# Antibody side chains against a Prevotella helix-turn-helix regulator

An isoleucine on one helix of the target, a helix-turn-helix transcriptional regulator from Prevotella, sat among several heavy-chain side chains of the starting antibody Fv. The light chain met the adjoining loop and, further along, an arginine and a tyrosine. All structures and binding outcomes here were computed, not measured.

Target: MSRNENRKQIGKLLSHKREEKGITIEQLAIKTGLSETNLKRIEEGRYNIGVDMLMNIINALETKILLV

Starting antibody: VH: EVQLVQSGAEVKKPGESLKISCKGSGYTFTSYMVSWVRQMPGKGLEWMGFIHSGFDVINYAPSFQGQVTISADKSISTAYLQWSSLKASDTAMYYCARGIRLKGGYTMTSWGQGTLVTVSS VL: DIQMTQSPSSLSASVGDRVTITCRASQSIFDELAWYQQKPGKAPKLLIYAASSLQSGVPSRFSGSGSGTDFTLTISSLQPEDFATYYCQQEIVVPRTFGQGTKVEIK

A model of the two together, with the target as the first chain:
């Protein structure tokens, strides 16, 4: 449960930020070099991304990770 | 008809600069990725990176980051691959390829004819 | 990075033979794999995308199968024009990566 839930939580945060900034899946896929299908998987928590891939997406969204 | 026409073969010495070109026609250049692929003599294909000139995005494979520059001139529908200082190990065939969206992925469906770069003293 | 490993590195076959080439990814790429054919002195040519979808203009003797990490390109009846080197490539992430290639030669 914690593994799948973690991916879903991160995926939802990424999806929300992308929509908030008005960026389409196609635009983010181009910016990150991910396939559109894989980016959808990531946002739905269906693909385990590493730190480098996560930061690639964060940077493409022009946002930050903060630990509170 | 989609065509990618590359600049001609080059013979250079180590330390010289070089910029090779890939001119696209028959499609909206700014709507699609152009990838560069290296093939060293007798070896396989290596993906070097891509440019999407419509989004102003460039991505490099890690082994080529800082080794080459990928760029484009939108006004003449041309992508470029550039070295500031060539090495003998840069001797290879270089292909450009247009990526199109197929089933949610970006697939290299049209290829240039290749540019042979030979670097020797 | 996702490593792509092809088997065999080369094979010899006769016209009419059924030829099978395999490609293994170091982690799941689902179905996001393409196959390319390259003849000497020529640019690569797309054969298969999305693991099993045949590119327009490619003869039906070519087929692709597999998902996850294990993929296969099959030529049901080898023709003289099929003697070439074949490459798999993952399309799921950057850097895109190719297999090392499989050379199909005349027996």
């Amino acid at each position: 449960m914690s593994r799948n839930e973690n991916r879903k939580q991160i995926g939802k945060l990424l999806s929300h930020k992308r929509e908030e900034k008005g960026i389409t899946i196609e635009q983010l896929a181009i910016k990150t070099g991910l396939s559109e299908t894989n980016l959808k998987r990531i946002e739905e928590g269906r693909y385990n991304i590493g730190v480098d891939m996560l930061m690639n997406i964060i940077n493409a969204l022009e946002t930050k990770i903060l630990l509170v | 008809e989609v065509q990618l026409v590359q600049s001609g073969a080059e013979v250079k010495k180590p330390g010289e600069s070089l910029k090779i070109s890939c001119k696209g026609s028959g499609y909206t250049f700014t709507s699609y990725m152009v990838s560069w692929v290296r093939q060293m003599p007798g070896k396989g294909l290596e993906w070097m990176g891509f440019i999407h000139s419509g989004f102003d995005v460039i991505n490099y494979a890690p082994s080529f980051q800082g080794q080459v520059t990928i760029s484009a001139d939108k006004s003449i529908s041309t992508a470029y691959l550039q070295w500031s200082s060539l090495k003998a190990s840069d001797t290879a065939m270089y292909y450009c390829a247009r990526g199109i969206r197929l089933k949610g992925g970006y697939t290299m469906t049209s290829w240039g004819q290749g540019t042979l770069v030979t670097v020797s003293s | 990075d996702i490593q792509m490993t092809q088997s065999p590195s080369s094979l010899s076959a006769s016209v009419g033979d059924r030829v099978t080439i395999t490609c293994r990814a170091s982690q799941s790429i689902f179905d996001e794999l393409a196959w390319y054919q390259q003849k000497p002195g020529k640019a690569p040519k797309l054969l298969i995308y999305a693991a099993s979808s045949l590119q327009s203009g490619v003869p039906s003797r070519f087929s692709g199968s597999g998902s996850g990490t294990d993929f296969t390109l099959t030529i049901s009846s080898l023709q003289p024009e099929d003697f070439a080197t074949y490459y798999c490539q993952q399309e799921i992430v950057v850097p895109r990566t190719f297999g090392q290639g499989t050379k199909v030669e005349i027996k």

Numbering runs sequentially along each chain. Antibody residues are marked heavy or light, and the parent is the best design so far.

## 1. Light V94A

Light Val94, in CDR-L3, packed against target Gly33. Once V94A was introduced, the antibody became a tighter predicted binder and the new parent.

Alanine kept that contact and added a backbone-to-backbone hydrogen bond, although heavy Met33 lost its packing on target Ile30 and heavy Phe50 on target Gly33. The smaller side chain probably let the backbones approach.

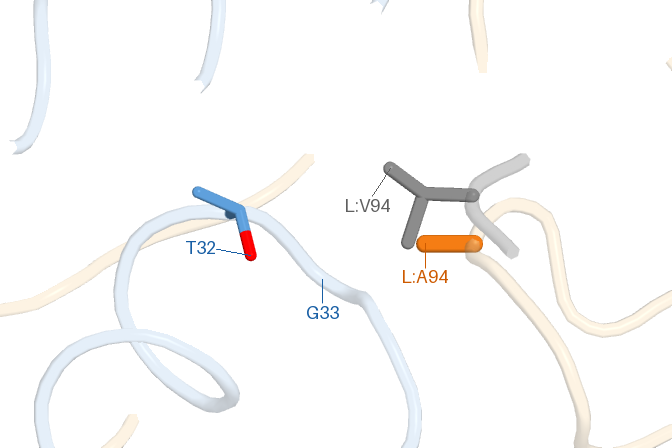
Light V94A beside target Thr32 and Gly33, with the old side chain gray, the new one orange and target residues blue. Each close-up shows one of several predicted models, with close polar atoms joined by dashes; the discussion ignores those that don't recur across predictions.

## 2. Heavy R101H and K103L, light F30Q

Heavy Arg101 formed salt bridges with target Glu26 and Glu36, heavy Lys103 grazed target Thr37, and light Phe30 lay against target Arg41 and Tyr47. On this prediction, the mutations would make binding far weaker.

No reliable pose emerged. Losing both salt bridges and aromatic packing may have contributed.

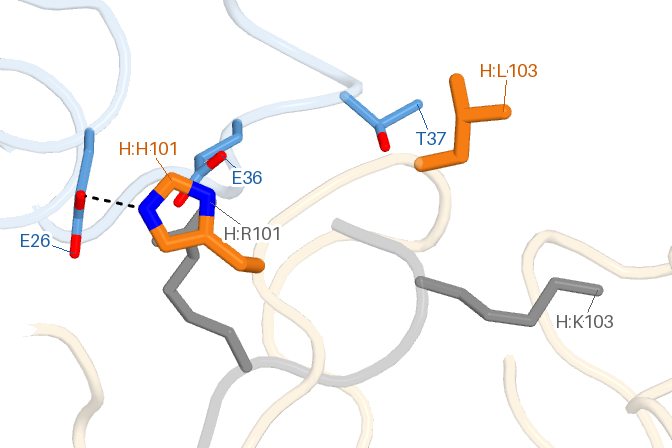
Heavy R101H and K103L with target Glu26, Glu36 and Thr37.

## 3. Light I92A, V93Q and A94V

Light Ile92 and Ala94 made backbone hydrogen bonds with target Ser35 and Gly33, respectively. Light Ile92 also touched target Asn38, and light Val93 touched target Leu34. For the complex, this variant was predicted to be strongly affinity-reducing.

Light Ala92 bonded to target Asn38 and light Gln93 reached target Met53, but both original backbone bonds disappeared, suggesting that CDR-L3 had slipped out of register.

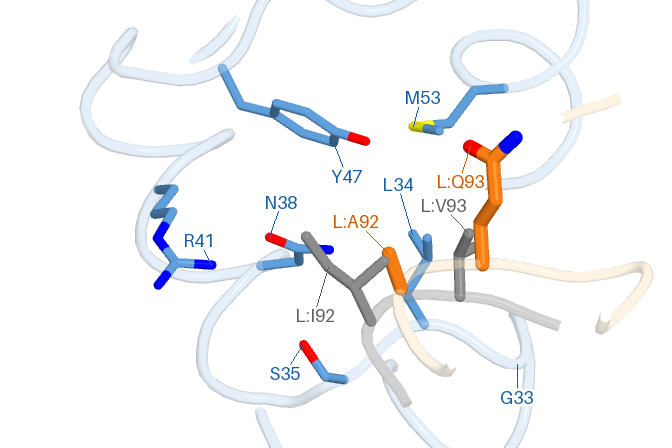
Light I92A and V93Q with target Leu34, Ser35, Asn38 and Met53.

## 4. Heavy N59T, R101Y and G104S

Heavy Asn59 brushed target Thr32 and Gly33, heavy Arg101 paired with the two glutamates, and heavy Gly104 bonded backbone to backbone with target Glu36. With these mutations, the antibody became a much weaker predicted binder.

Its placement was uncertain. Tyrosine removed a charge, and serine may have disfavored a backbone shape open to glycine.

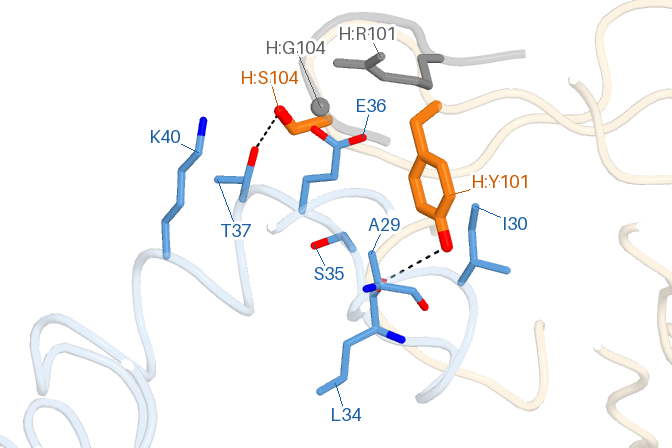
Heavy R101Y and G104S near target Ser35, Glu36 and Thr37.

## 5. Heavy V57Q, R101Y and Y106G

Heavy Val57 covered target Ile30 and Lys31, and heavy Arg101 bridged the glutamates. Heavy Tyr106 packed on target Ile30 and Glu36, hydrogen-bonding to the latter. The prediction was that these mutations would weaken binding greatly.

No dependable pose remained, perhaps because the nonpolar cover over target Ile30 was stripped from two sides.

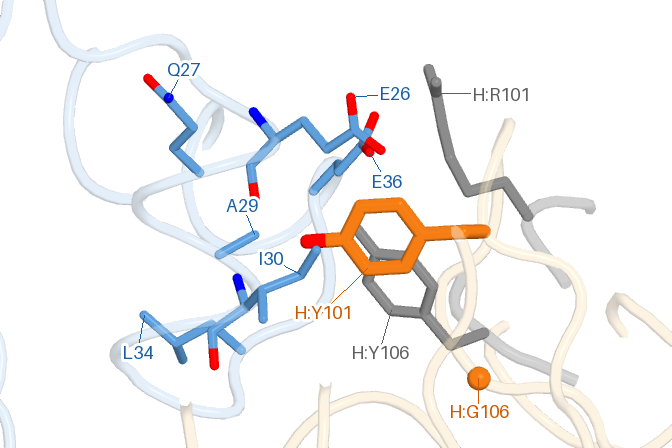
Heavy R101Y and Y106G, laid onto the parent's pose, near target Glu26, Ile30 and Glu36.

## 6. Heavy F55W, light I92H and A94H

Heavy Phe55 rested on target Gln27 and Ile30, while light Ile92 and Ala94 held the backbone of target Ser35 and Gly33. This variant was computed to reduce affinity sharply.

It could not be placed confidently. Bulkier rings may have crowded these close contacts.

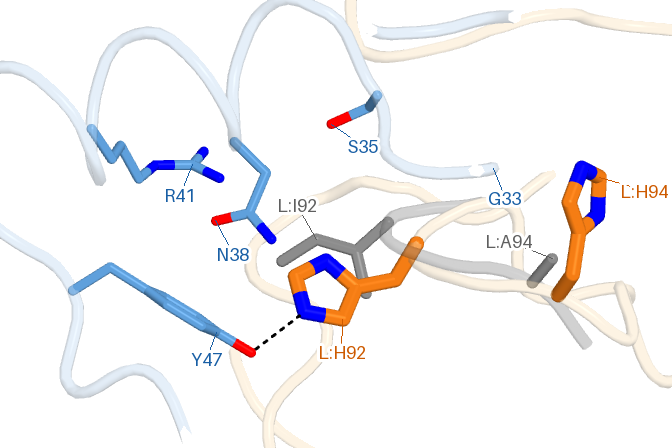
Light I92H and A94H near target Gly33, Ser35 and Asn38.

## 7. Light F30D

Light Phe30, in CDR-L1, packed against target Arg41 and Tyr47. Once F30D was introduced, the antibody became a far weaker binder in the model.

Aspartate formed a salt bridge with target Arg41 but lost target Tyr47. An exposed ion pair, competing with water, apparently could not replace a ring spanning both residues.

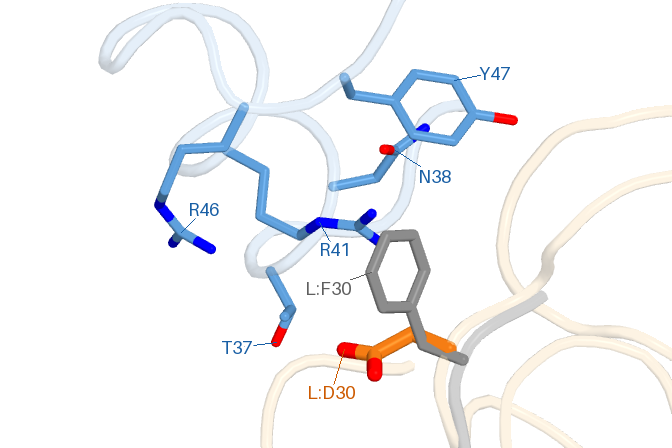
Light F30D with target Arg41 and Tyr47.

## 8. Heavy R101K and G105L, light D31S

Heavy Arg101 paired with target Glu26 and Glu36. Heavy Gly105 only skimmed target Ser35, as light Asp31 did target Arg41. On this prediction, the mutations would make binding stronger, and the design became the parent.

Heavy Lys101 kept both salt bridges, heavy Leu105 made only glancing contacts, and light Ser31 made no steady ones. Light Glu32 gained a hydrogen bond to target Thr37, which may have helped, but no mutation could be credited alone.

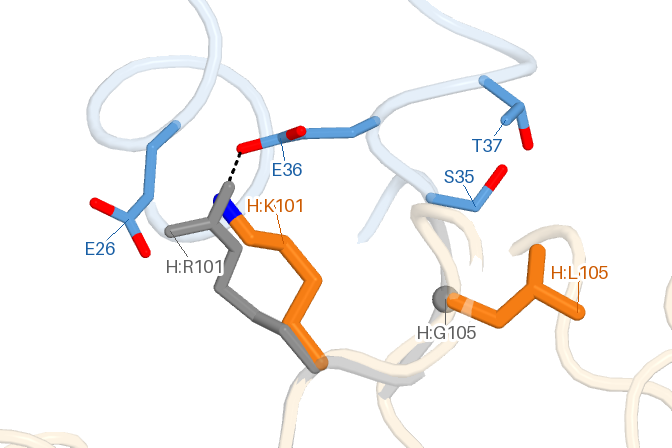
Heavy R101K and G105L with target Glu26, Ser35, Glu36 and Thr37.

## 9. Heavy K101S

Heavy Lys101 formed salt bridges with target Glu26 and Glu36. The K101S variant was predicted to be roughly affinity-neutral, so the parent stayed.

Serine hydrogen-bonded to target Glu36. Positive charge therefore seemed dispensable here, and its loss alone probably did not explain designs 2, 4 and 5.

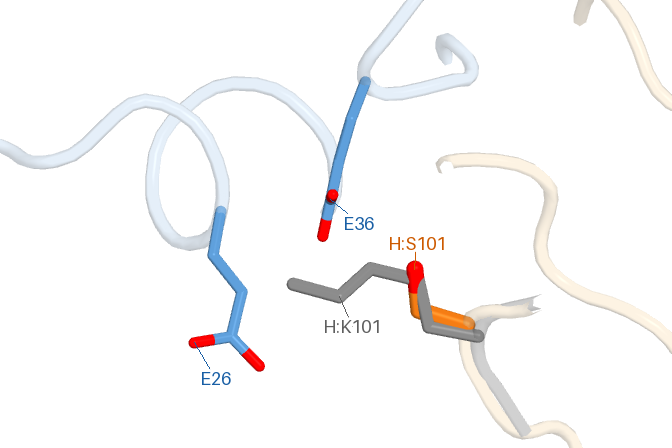
Heavy K101S with target Glu26 and Glu36.

## 10. Heavy F50V and K101Y, light V93Y

Heavy Phe50 touched target Ile30, heavy Lys101 the two glutamates, and light Val93 target Leu34. With these mutations, the antibody became a much weaker predicted binder.

No convincing pose was found. Every design with a ring at heavy 101 had fared this way, hinting at limited room, though each carried other mutations.

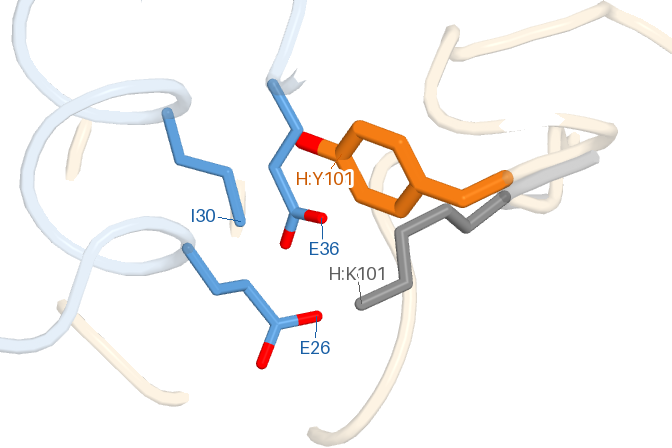
Heavy K101Y, laid onto the parent's pose, near target Glu26, Ile30 and Glu36.

## 11. Heavy Y106M, light I92N and R96N

Heavy Tyr106 packed on target Ile30 and Ser35 and bonded to target Glu36. Light Ile92 held target Ser35 and Asn38, and light Arg96 bonded to the backbone of target Gly33. As modelled, these mutations would make binding far weaker.

Light Asn92 kept its backbone bond and hydrogen-bonded to target Asn38. However, heavy Met106 and light Asn96 made no stable contact, and heavy Gly104 lost its bond to target Glu36. Methionine lacks a hydroxyl, and asparagine was probably too short at light 96.

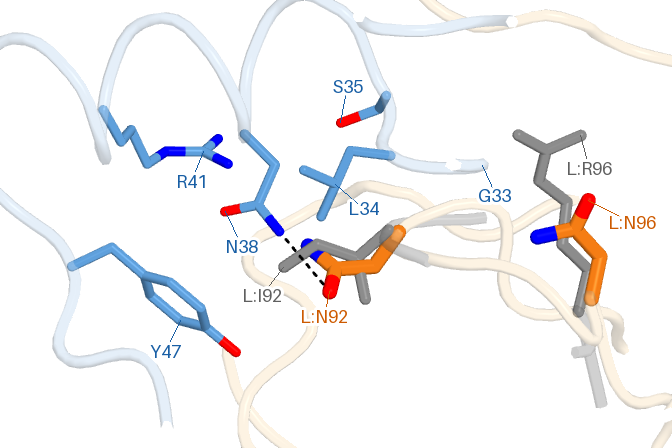
Light I92N and R96N with target Gly33, Ser35 and Asn38.

## 12. Heavy M33Y and F50V, light R96L

Heavy Met33 grazed target Ile30, heavy Phe50 packed against it, and light Arg96 bonded to target Gly33. This variant was predicted to lower affinity greatly.

The pose was unresolved. Leucine cannot donate a side-chain hydrogen bond, and valine may have fallen short of target Ile30.

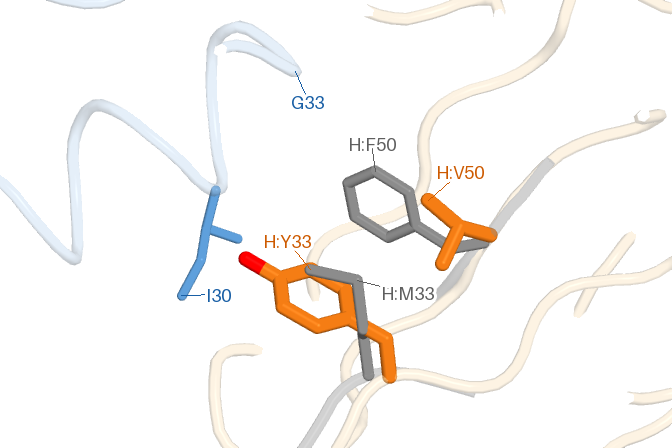
Heavy M33Y and F50V near target Ile30 and Gly33.

## 13. Heavy F50A, F55E and Y106W

All three original rings touched target Ile30, and heavy Tyr106 also bonded to target Glu36. Once these mutations were introduced, the antibody became a far weaker predicted binder.

Heavy Ala50 lost contact. Heavy Glu55 and Trp106 still reached target Ile30, but the tyrosine's hydrogen bond vanished, as did one between light Gln27 and target Tyr47. Merely touching the isoleucine seemed insufficient.

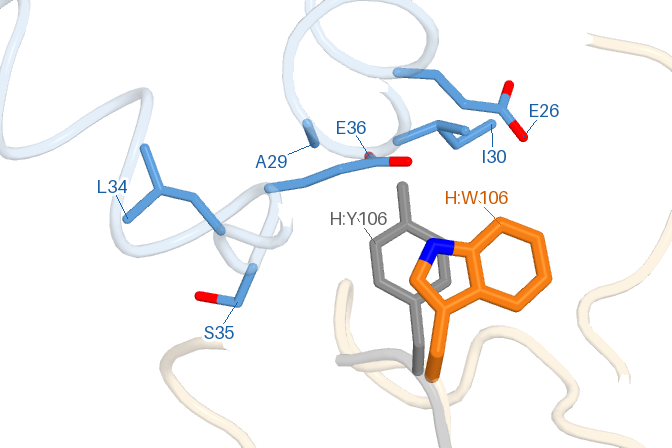
Heavy Y106W with target Ala29, Ile30 and Glu36.

## 14. Heavy K101S, light E91L and R96Y

Heavy Lys101 bridged the glutamates, light Glu91 brushed target Ser35, and light Arg96 bonded to the backbone of target Gly33. On this prediction, the mutations would strengthen binding, and all were carried forward.

Heavy Ser101 bonded to target Glu36, light Leu91 remained peripheral, and light Tyr96 preserved the bond to target Gly33. Heavy Tyr106 gained packing on target Ala29. Since K101S alone had been neutral, the gain probably involved one or both light mutations.

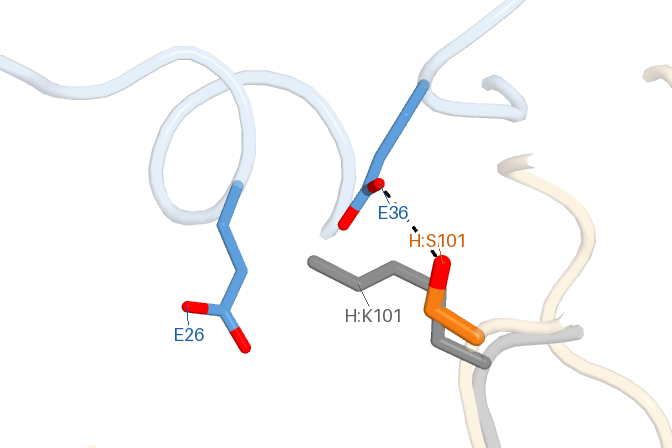
Heavy K101S with target Glu26 and Glu36.

## 15. Heavy F55Q, light F30A and L91G

Heavy Phe55 covered target Glu26, Gln27 and Ile30, light Phe30 covered target Arg41 and Tyr47, and light Leu91 skimmed target Ser35. This variant was computed to be strongly affinity-reducing.

Heavy Gln55 retained only target Ile30, light Ala30 scarcely reached target Arg41, and heavy Tyr106 lost its hold on target Ile30 and Glu36. New backbone bonds, from heavy Gly104 to target Thr37 and light Ser28 to target Tyr47, apparently could not offset the lost aromatic packing.

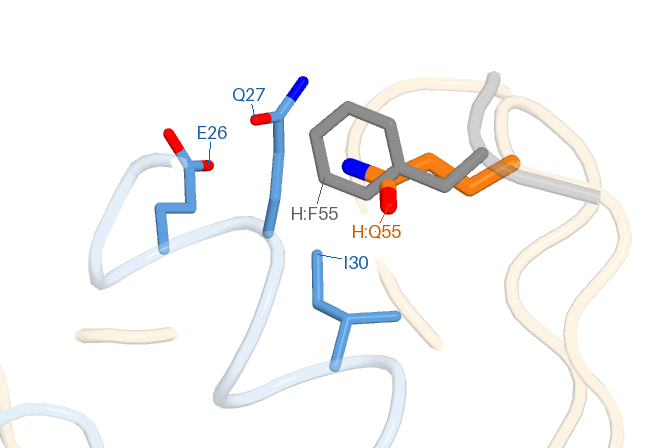
Heavy F55Q with target Glu26, Gln27 and Ile30.

## 16. Heavy G99A, light S31D and E32D

Heavy Gly99 and light Ser31 had no persistent target contacts, while light Glu32 bonded to target Ser35 and paired with target Arg41. With these mutations, the antibody became neither a tighter nor a weaker predicted binder, and the parent stayed.

Both aspartates formed salt bridges with target Arg41, and light Asp32 bonded to target Ser35 and Thr37. Light Ile92 gained packing on target Tyr47, while heavy Ala99 stayed clear. The added contacts did not explain the unchanged outcome.

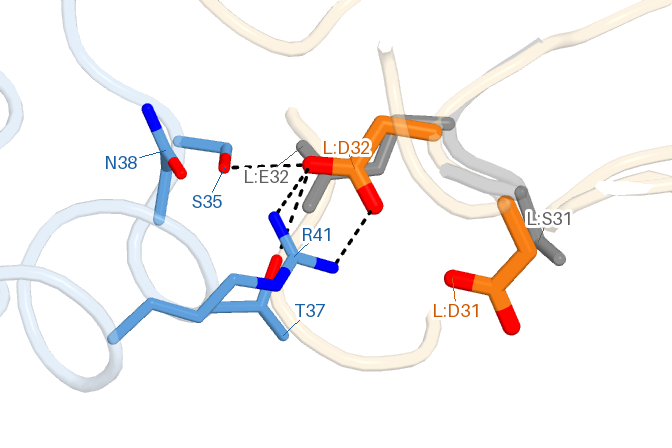
Light E32D and S31D with target Ser35, Thr37 and Arg41.

## 17. Heavy F55I, light E32I and A94F

Heavy Phe55 lay over target Glu26, Gln27 and Ile30, light Glu32 engaged target Ser35 and Arg41, and light Ala94 sat against target Gly33. The prediction was that these mutations would make binding far weaker.

No trustworthy pose resulted. Isoleucine could not keep light Glu32's polar contacts, and phenylalanine probably crowded the target loop.

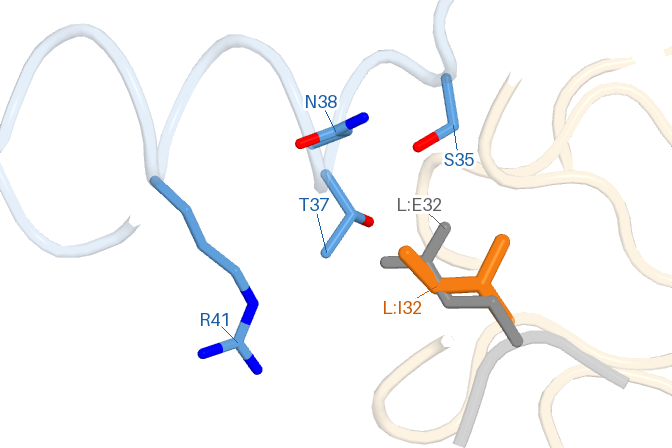
Light E32I with target Ser35, Thr37 and Arg41.

## What the predictions favored

Design 14 was the best overall, with a confidently modelled interface and much stronger predicted binding than the start. It carried heavy R101S and G105L, and light D31S, E91L, V94A and R96Y.

Final antibody: VH: EVQLVQSGAEVKKPGESLKISCKGSGYTFTSYMVSWVRQMPGKGLEWMGFIHSGFDVINYAPSFQGQVTISADKSISTAYLQWSSLKASDTAMYYCARGISLKGLYTMTSWGQGTLVTVSS VL: DIQMTQSPSSLSASVGDRVTITCRASQSIFSELAWYQQKPGKAPKLLIYAASSLQSGVPSRFSGSGSGTDFTLTISSLQPEDFATYYCQQLIVAPYTFGQGTKVEIK

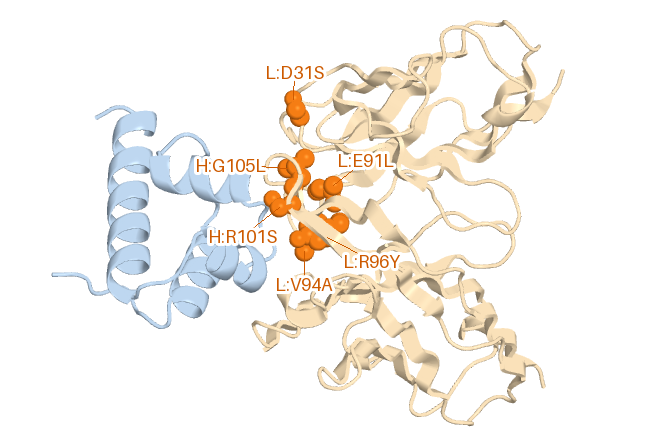
The whole final complex, with the target pale blue, the antibody pale orange and side chains that differ from the start as orange spheres.

The predictions favored nonpolar and aromatic cover over target Ile30, supplied by heavy Phe50, His52, Phe55, Val57 and Tyr106. Target Glu36 suited hydrogen-bond partners: heavy Tyr106, the backbone of heavy Gly104, and serine, lysine or arginine at heavy 101.

Along target Gly33 to Ser35, they favored backbone pairing through light Ile92 and a small light Ala94, with light Val93 on target Leu34 and a long hydrogen-bond donor at light 96. Target Arg41 suited an acid at light 32 and a ring at light 30 that also reached target Tyr47.

The clearest thing to avoid was trading that ring for an acid. On the less certain evidence of combined mutations, the predictions also disfavored rings at heavy 101, bulk at light 94, and replacing the aromatics around target Ile30.